Student: The target is a Staphylococcus pathogenicity island protein: MKQQNKKEVQELPEEHRHVLNEIINAPNKHITRDKLVMKLGKPQSYTRTINAIISELILKYGYIIGSTRRNGYYLCESNEDIDKAIYTLQSLNGGIFRRIEVLKKAKQNK
The starting antibody Fv is: VH: QVQLVQSGAEVKKPGSSVKVSCKASGYTFTSDPMHWVRQAPGQGLEWMGWIRPGNGNTQYNEKFKGRVTITADKSTSTAYMELSSLRSEDTAVYYCARADDDIKYWGQGTTVTVSS VL: DIQMTQSPSSLSASVGDRVTITCKASQNIYDDVAWYQQKPGKAPKSLISSASTLQSGVPSRFSGSGSGTDFTLTISSLQPEDFATYFCQQSFSTHLTFGQGTKVEIK

In silico complex, binder last:
């Protein structure tokens, strides 16, 4: 029995899919949080919701999304991208240091 | 340091295809989108599409949909643009361009002339 | 697709003149406009990004302004090397578009 996806079932909640699509379809490397909110047609108060959605995209759904303070979010498409994403997280509060160590080991791919 | 080196000029007959190459160096090829832009003689710039070499995702200008195919070879750090069913109005200089924060690094251009 | 309407299509100016080129978007694109300079036989050169951010190595006589739908490139004191064609470009959409260009002739 072959049941191909007539219309692909959404793995992501609708808002998560829209956020992800704006990141992966950006014509430049990065999209800033402010531009992401504007492109989604949301008020500026939505920036906190964007942070939560990005966190879930990474932690729950496994999309490797990096960020920078100045240039915004990007899909990691190389080891260099991942290294930069790790560096950004390491420059934050030490409370996430342990999680960064686990991710580094996963990148080494034993 | 960033360098985009394109293949040489081409003369083509109507109805044929052309494939232009763009070899990248001086940056991580898979990290940044690569754009293709053309310019007919005496005309403005016309965006054709982009590729994300890391995952192969592409976007195309609707004007060229069905005639343009953009690809990338990660092993050689080379992007390609193939335009099929060539017409005389496809005579142009074809550029590749790397986008990081914006489009600022351009190849030298490849002249494609379509004539019988 | 978002149309970028550039004006004028050409202009003549003297060295030292203030030159203004405008670009209108068919919809709100916020500040997602770049400006390029192109000399004959050469690839375009980036001048301005995000409507007003001057690119490294670009002379300070170049400036950009605007937001929403109306954008302006200004050359405060035209120099002989500024003879070129200038283009605006939007990157708000996944599908980029350019203005038609403005040819600046030194007279």
């Amino acid at each position: 029995m072959k049941q191909q996806n007539k219309k692909e079932v959404q793995e992501l909640p609708e808002e998560h899919r829209h956020v992800l699509n704006e990141i992966i379809n950006a014509p430049n490397k990065h999209i800033t949080r402010d531009k992401l909110v504007m492109k989604l047609g949301k008020p500026q108060s939505y920036t906190r919701t964007i942070n939560a959605i990005i966190s879930e995209l990474i932690l729950k759904y496994g999309y490797i999304i990096g960020s920078t303070r100045r240039n915004g979010y990007y899909l990691c498409e190389s080891n260099e991208d991942i290294d930069k994403a790790i560096y950004t997280l390491q420059s934050l509060n030490g409370g996430i240091f342990r999680r960064i160590e686990v991710l580094k080991k996963a990148k080494q791919n034993k | 340091q960033v360098q985009l080196v394109q293949s040489g000029a081409e003369v083509k007959k109507p109805g044929s295809s052309v494939k232009v190459s763009c070899k990248a160096s001086g940056y991580t090829f898979t990290s940044d989108p690569m754009h293709w832009v053309r310019q007919a003689p005496g005309q403005g710039l016309e965006w054709m599409g982009w590729i994300r070499p890391g995952n192969g995702n592409t976007q195309y200008n609707e004007k060229f949909k069905g005639r343009v195919t953009i690809t990338a070879d990660k092993s050689t750090s080379t992007a390609y643009m193939e335009l099929s069913s060539l017409r005389s109005e496809d005579t142009a200089v074809y550029y590749c361009a790397r986008a990081d924060d914006d489009i600022k690094y351009w190849g030298q251009g490849t002249t494609v002339t379509v004539s019988s | 697709d978002i149309q970028m309407t550039q004006s004028p299509s050409s202009l003549s100016a003297s060295v030292g003149d203030r030159v203004t080129i405008t670009c209108k978007a068919s919809q709100n694109i916020y500040d997602d406009v770049a400006w390029y300079q192109q000399k004959p036989g050469k690839a375009p050169k980036s001048l301005i990004s995000s409507a007003s951010t001057l690119q490294s190595g670009v002379p300070s006589r170049f400036s950009g302004s605007g937001s929403g739908t109306d954008f302006t490139l200004t050359i405060s004191s035209l120099q002989p090397e500024d003879f070129a064609t200038y283009f605006c470009q939007q990157s708000f959409s996944t599908h980029l578009t350019f203005g038609q260009g403005t040819k600046v002739e030194i007279k």
How does it sit?

Tutor: Every structure and outcome here is a computational prediction about the interface, not a measurement. Numbering is sequential along each chain; HC and LC mark the antibody's heavy and light chains, and unmarked residues are the target's.

HC P33, HC H35, HC W50 and HC R52 gather around the target's I24 to K29 stretch. HC T28 and HC S31 reach E80 and D81 respectively, while the light chain meets helical K35, M38 and K39.

Student: What about HC T30H, HC W50I, HC R52W and HC D100E?

Tutor: The threonine grazes E77 and S78, the tryptophan covers N25 and P27, and the aspartate pairs backbones with K29. The arginine hydrogen-bonds to the I24, A26 and N28 backbones and salt-bridges E77. This round is predicted to be very harmful. No reliable pose emerges to show why.

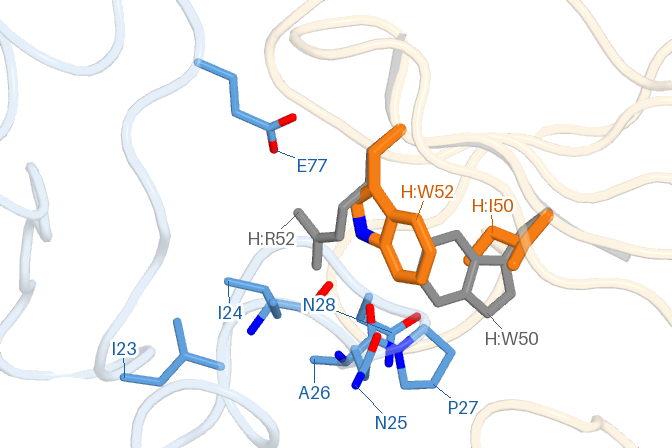
HC R52W and HC W50I overlaid on the earlier pose near P27 and E77, with old side chains gray, new ones orange and target residues blue. Dashes in these pictures mark polar contacts in a single prediction; only those that persist from model to model count as bonds in the text.

Student: And HC R52E, HC N57Y and LC T94L?

Tutor: The arginine holds that network, the asparagine has no stable partner, and the threonine rests on N25. The prediction is again very harmful, with no dependable placement. Glutamate might repel E77.

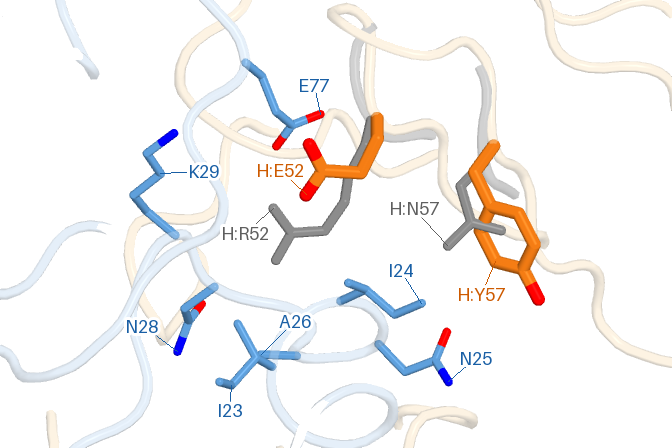
HC R52E and HC N57Y on the earlier pose, near I24 and E77.

Student: What of HC S31G, LC S91P and LC L96Q?

Tutor: HC S31 hydrogen-bonds to K29, S78 and D81, LC S91 skims P27, N28 and K39, and the leucine lies against P27. These replacements are predicted to be harmful. Glycine keeps the backbone bond to K29 but has no hydroxyl for S78 and D81, a likely cost.

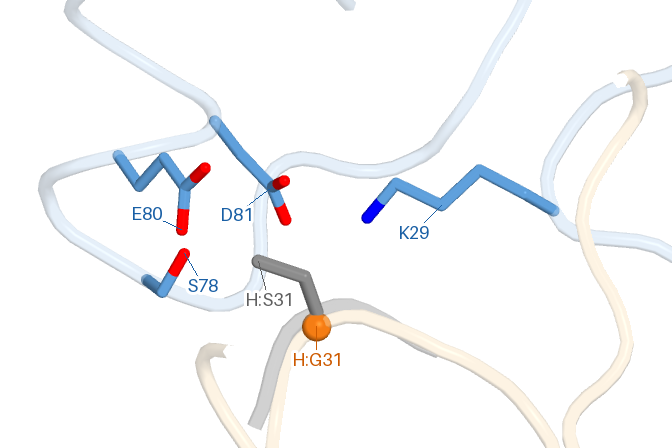
HC S31G beside S78 and D81.

Student: Suppose HC R52L comes with LC D31N and LC S50A?

Tutor: Unlike the well-connected arginine, both light-chain residues merely brush K35. The set is predicted to be severely harmful, leaving the pose uncertain, perhaps because leucine's side chain cannot donate hydrogen bonds.

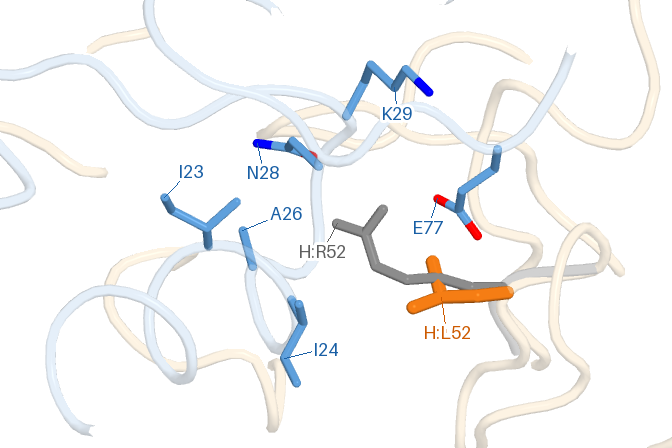
HC R52L on the earlier pose, near A26 and N28.

Student: How do HC N55K and HC A99S fare?

Tutor: The asparagine grazes L75 and E77, and the alanine P27 through K29. Predicted to be helpful, the pair enters the incumbent, the best design so far. Lysine lies against I24 and bonds to E77 through its backbone, while serine hydrogen-bonds to N28. A long chain and a small hydroxyl plausibly tighten loose contacts, and neighbours gain bonds too.

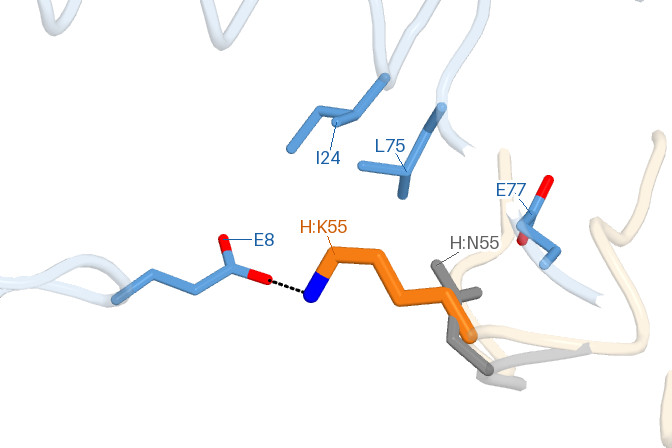
HC N55K beside I24 and E77.

Student: From there, HC W50Y and HC D101E?

Tutor: The tryptophan covers N25 and P27; the aspartate bonds to N28 and H30. The predicted effect is harmful. Tyrosine keeps P27 but trades N25 packing for a hydrogen bond, and glutamate loses H30. The broader ring and shorter acid may simply fit better.

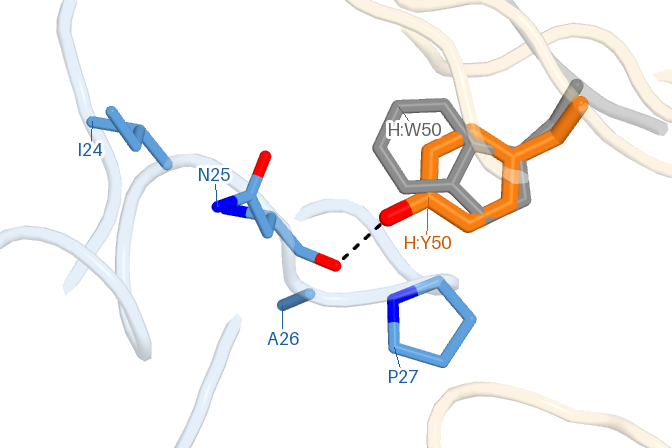
HC W50Y beside N25 and P27.

Student: What about HC R52I with HC G54Y?

Tutor: The arginine still grips the target backbone and E77, which the glycine just reaches. This is predicted to be very harmful. No trustworthy pose results; lost bonds or added bulk could be responsible.

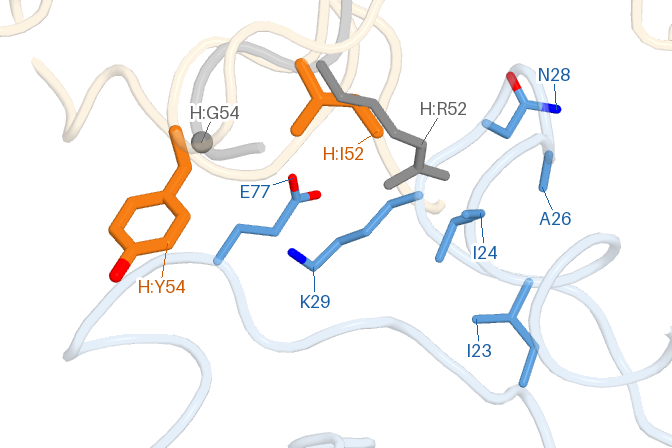
HC R52I and HC G54Y on the earlier pose, near I24 and E77.

Student: And HC D32Y, HC D100L and LC F92I?

Tutor: HC D32 salt-bridges K29, HC D100 pairs with its backbone, and the phenylalanine contacts K39. Together the replacements are predicted to be helpful, and all carry forward. Tyrosine and leucine now press against K29, the backbone bond survives, and isoleucine retains K39. Burying the hydrocarbon stem of K29 may be worth more than pairing its charge.

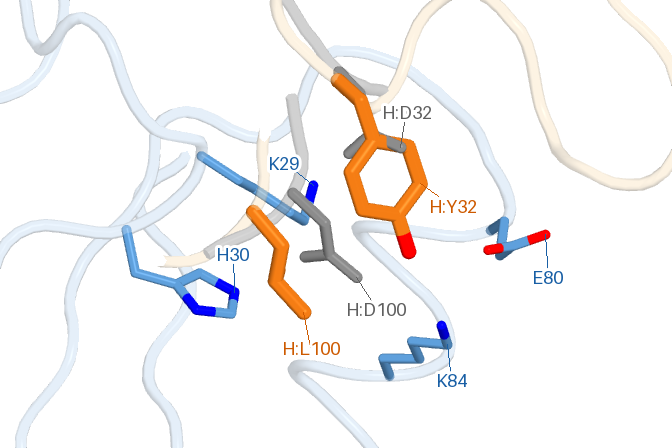
HC D100L and HC D32Y beside K29 and H30.

Student: What happens with HC K55N and HC S99F?

Tutor: The lysine contacts I24 and E77, and the serine now bonds to P27 and N28. The round is predicted to be strongly harmful. Asparagine loses the I24 packing, phenylalanine makes neither of serine's bonds, and HC L100 loses its K29 backbone bond. The bulky ring may displace the loop.

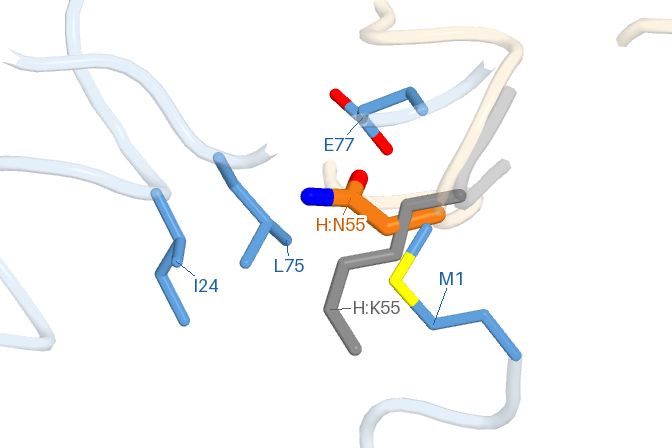
HC K55N beside I24 and E77.

Student: How about HC R52K, HC L100F, HC D102E and LC S91N?

Tutor: The arginine's network now includes K29, which the leucine also holds; the aspartate grazes N28 and the serine bonds to it. This combination is predicted to be harmful. Phenylalanine adds H30 packing, but asparagine drops the N28 bond and lysine keeps only I24 and A26. One amine probably cannot span as many partners as arginine's guanidinium.

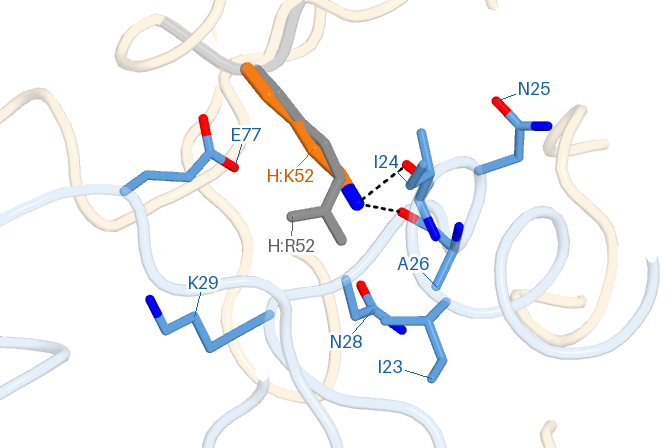
HC R52K beside I24, A26 and E77.

Student: And HC P33W with HC W50I?

Tutor: The proline nestles against P27 through K29, the tryptophan against N25 and P27. The pair is predicted to be highly harmful, without a credible pose. It may crowd one spot while hollowing out another.

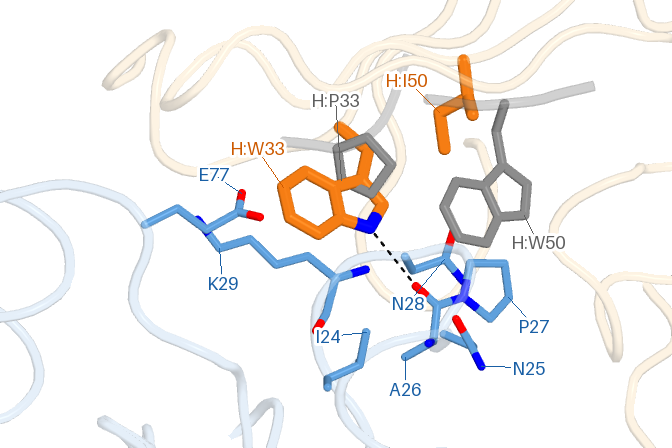
HC P33W and HC W50I near N25, P27 and K29.

Student: What of HC G54V, HC N57Y, LC D32I and LC L96V?

Tutor: The glycine skims E77, the asparagine bonds to I24 and N25, the aspartate salt-bridges K35, and the leucine meets P27. The prediction is very harmful. All four new residues touch the target, but those hydrogen bonds and the bridge vanish, suggesting that packing alone compensates poorly here.

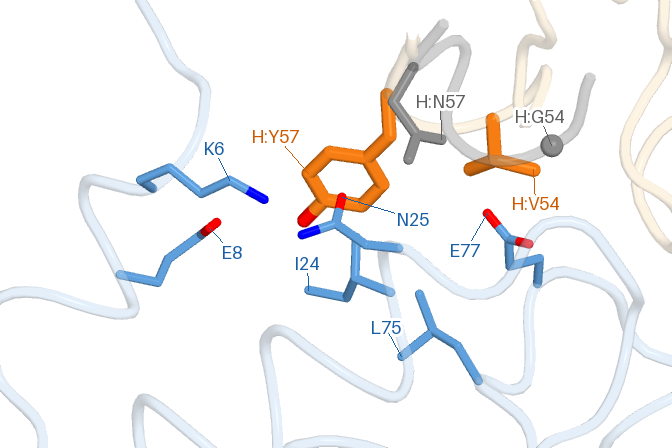
HC N57Y and HC G54V beside I24, N25 and E77.

Student: Suppose HC P33W accompanies HC H35W and HC D102H?

Tutor: The proline lines the target loop, the histidine touches P27 and bonds to its backbone, and the aspartate brushes N28. These are predicted to be severely harmful. Placement becomes uncertain, possibly because two tryptophans overfill a snug site.

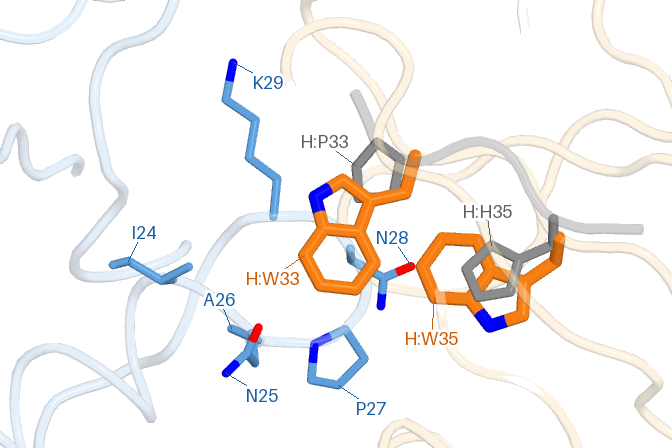
HC P33W and HC H35W near P27 and N28.

Student: What about HC T30S and LC Y30V?

Tutor: The threonine bonds to the E77 backbone, and the tyrosine leans on M38. The pair is predicted to be helpful and joins the incumbent. Both smaller residues keep the same contacts, which leaves the gain unexplained.

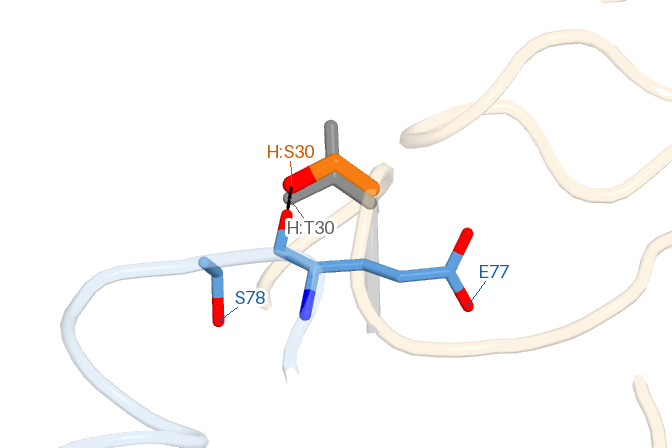
HC T30S beside E77 and S78.

Student: And HC S30G, HC R52Q, LC D32Y and LC S91T?

Tutor: In order, the old residues bond to E77, the target loop and E77, K35, and N28. This round is predicted to be very harmful, with no convincing pose. It probably disturbs too many polar links.

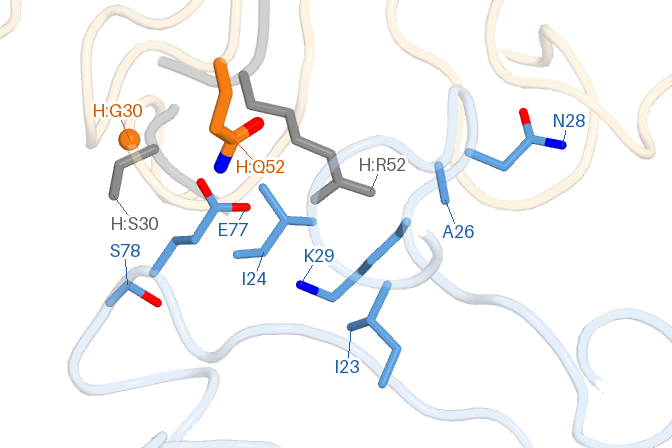
HC R52Q and HC S30G on the earlier pose, near N28 and E77.

Student: How do HC Q59N, HC I103D, LC D32A and LC I92L fare?

Tutor: The glutamine grazes N25, HC I103 has no lasting contact, the aspartate salt-bridges K35, and LC I92 meets K35, M38 and K39. The set is predicted to be helpful and is kept. Leucine rests against K35 and K39, while neither new heavy-chain residue engages the target. Alanine gives up the bridge, but HC D102 now pairs with K35 and bonds to N28, and HC D101 regains H30. Removing one acid may free K35 for another.

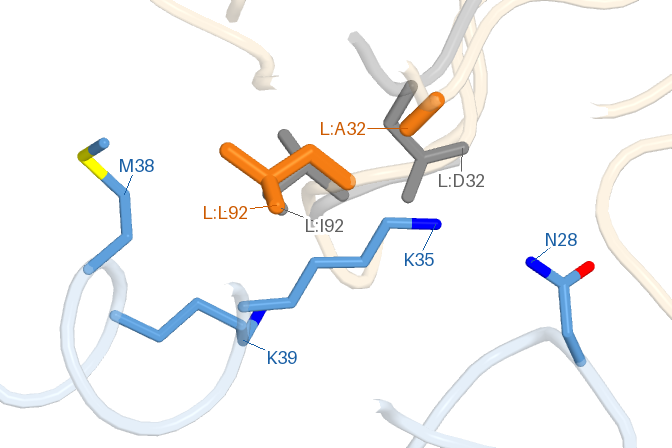
LC I92L and LC D32A beside K35 and K39.

Student: Which design comes out best?

Tutor: This incumbent, predicted to be far better than the start: VH: QVQLVQSGAEVKKPGSSVKVSCKASGYTFSSYPMHWVRQAPGQGLEWMGWIRPGKGNTNYNEKFKGRVTITADKSTSTAYMELSSLRSEDTAVYYCARSLDDDKYWGQGTTVTVSS VL: DIQMTQSPSSLSASVGDRVTITCKASQNIVDAVAWYQQKPGKAPKSLISSASTLQSGVPSRFSGSGSGTDFTLTISSLQPEDFATYFCQQSLSTHLTFGQGTKVEIK

It carries HC T30S, HC D32Y, HC N55K, HC Q59N, HC A99S, HC D100L, HC I103D, LC Y30V, LC D32A and LC F92L.

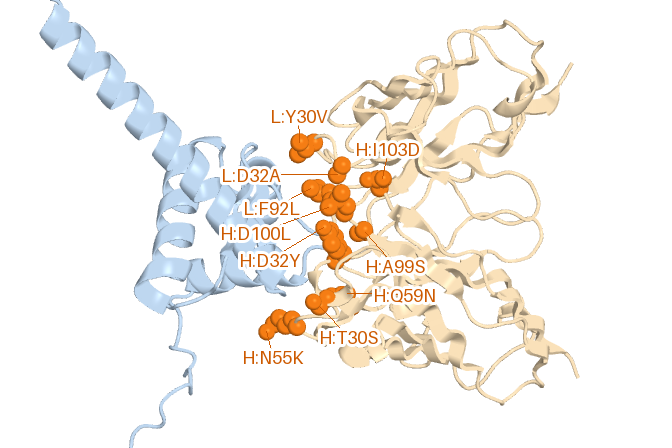
The whole complex, target pale blue and binder pale orange, with side chains that differ from the start as orange spheres.

Student: So what does this target want?

Tutor: Replacements always come in groups here, so single-position preferences are inferences. The predictions favor arginine at HC 52, bonding to the target backbone and E77; every round replacing it does worse. Around P27 they favor compact HC P33, hydrogen-bonding HC H35 and broad HC W50. Small polar side chains suit HC 31, HC 57, HC 99 and LC 91.

They also favor packing against I24 from HC K55, against K29 from HC Y32 and HC L100, and against the K35 helix from aliphatic LC V30 and LC L92, with an acid such as HC D102 near K35. They disfavor bulky rings at HC 33, HC 35 and HC 99, enlarging HC G54, and trading the hydrogen bonds around the target loop for hydrophobic contact.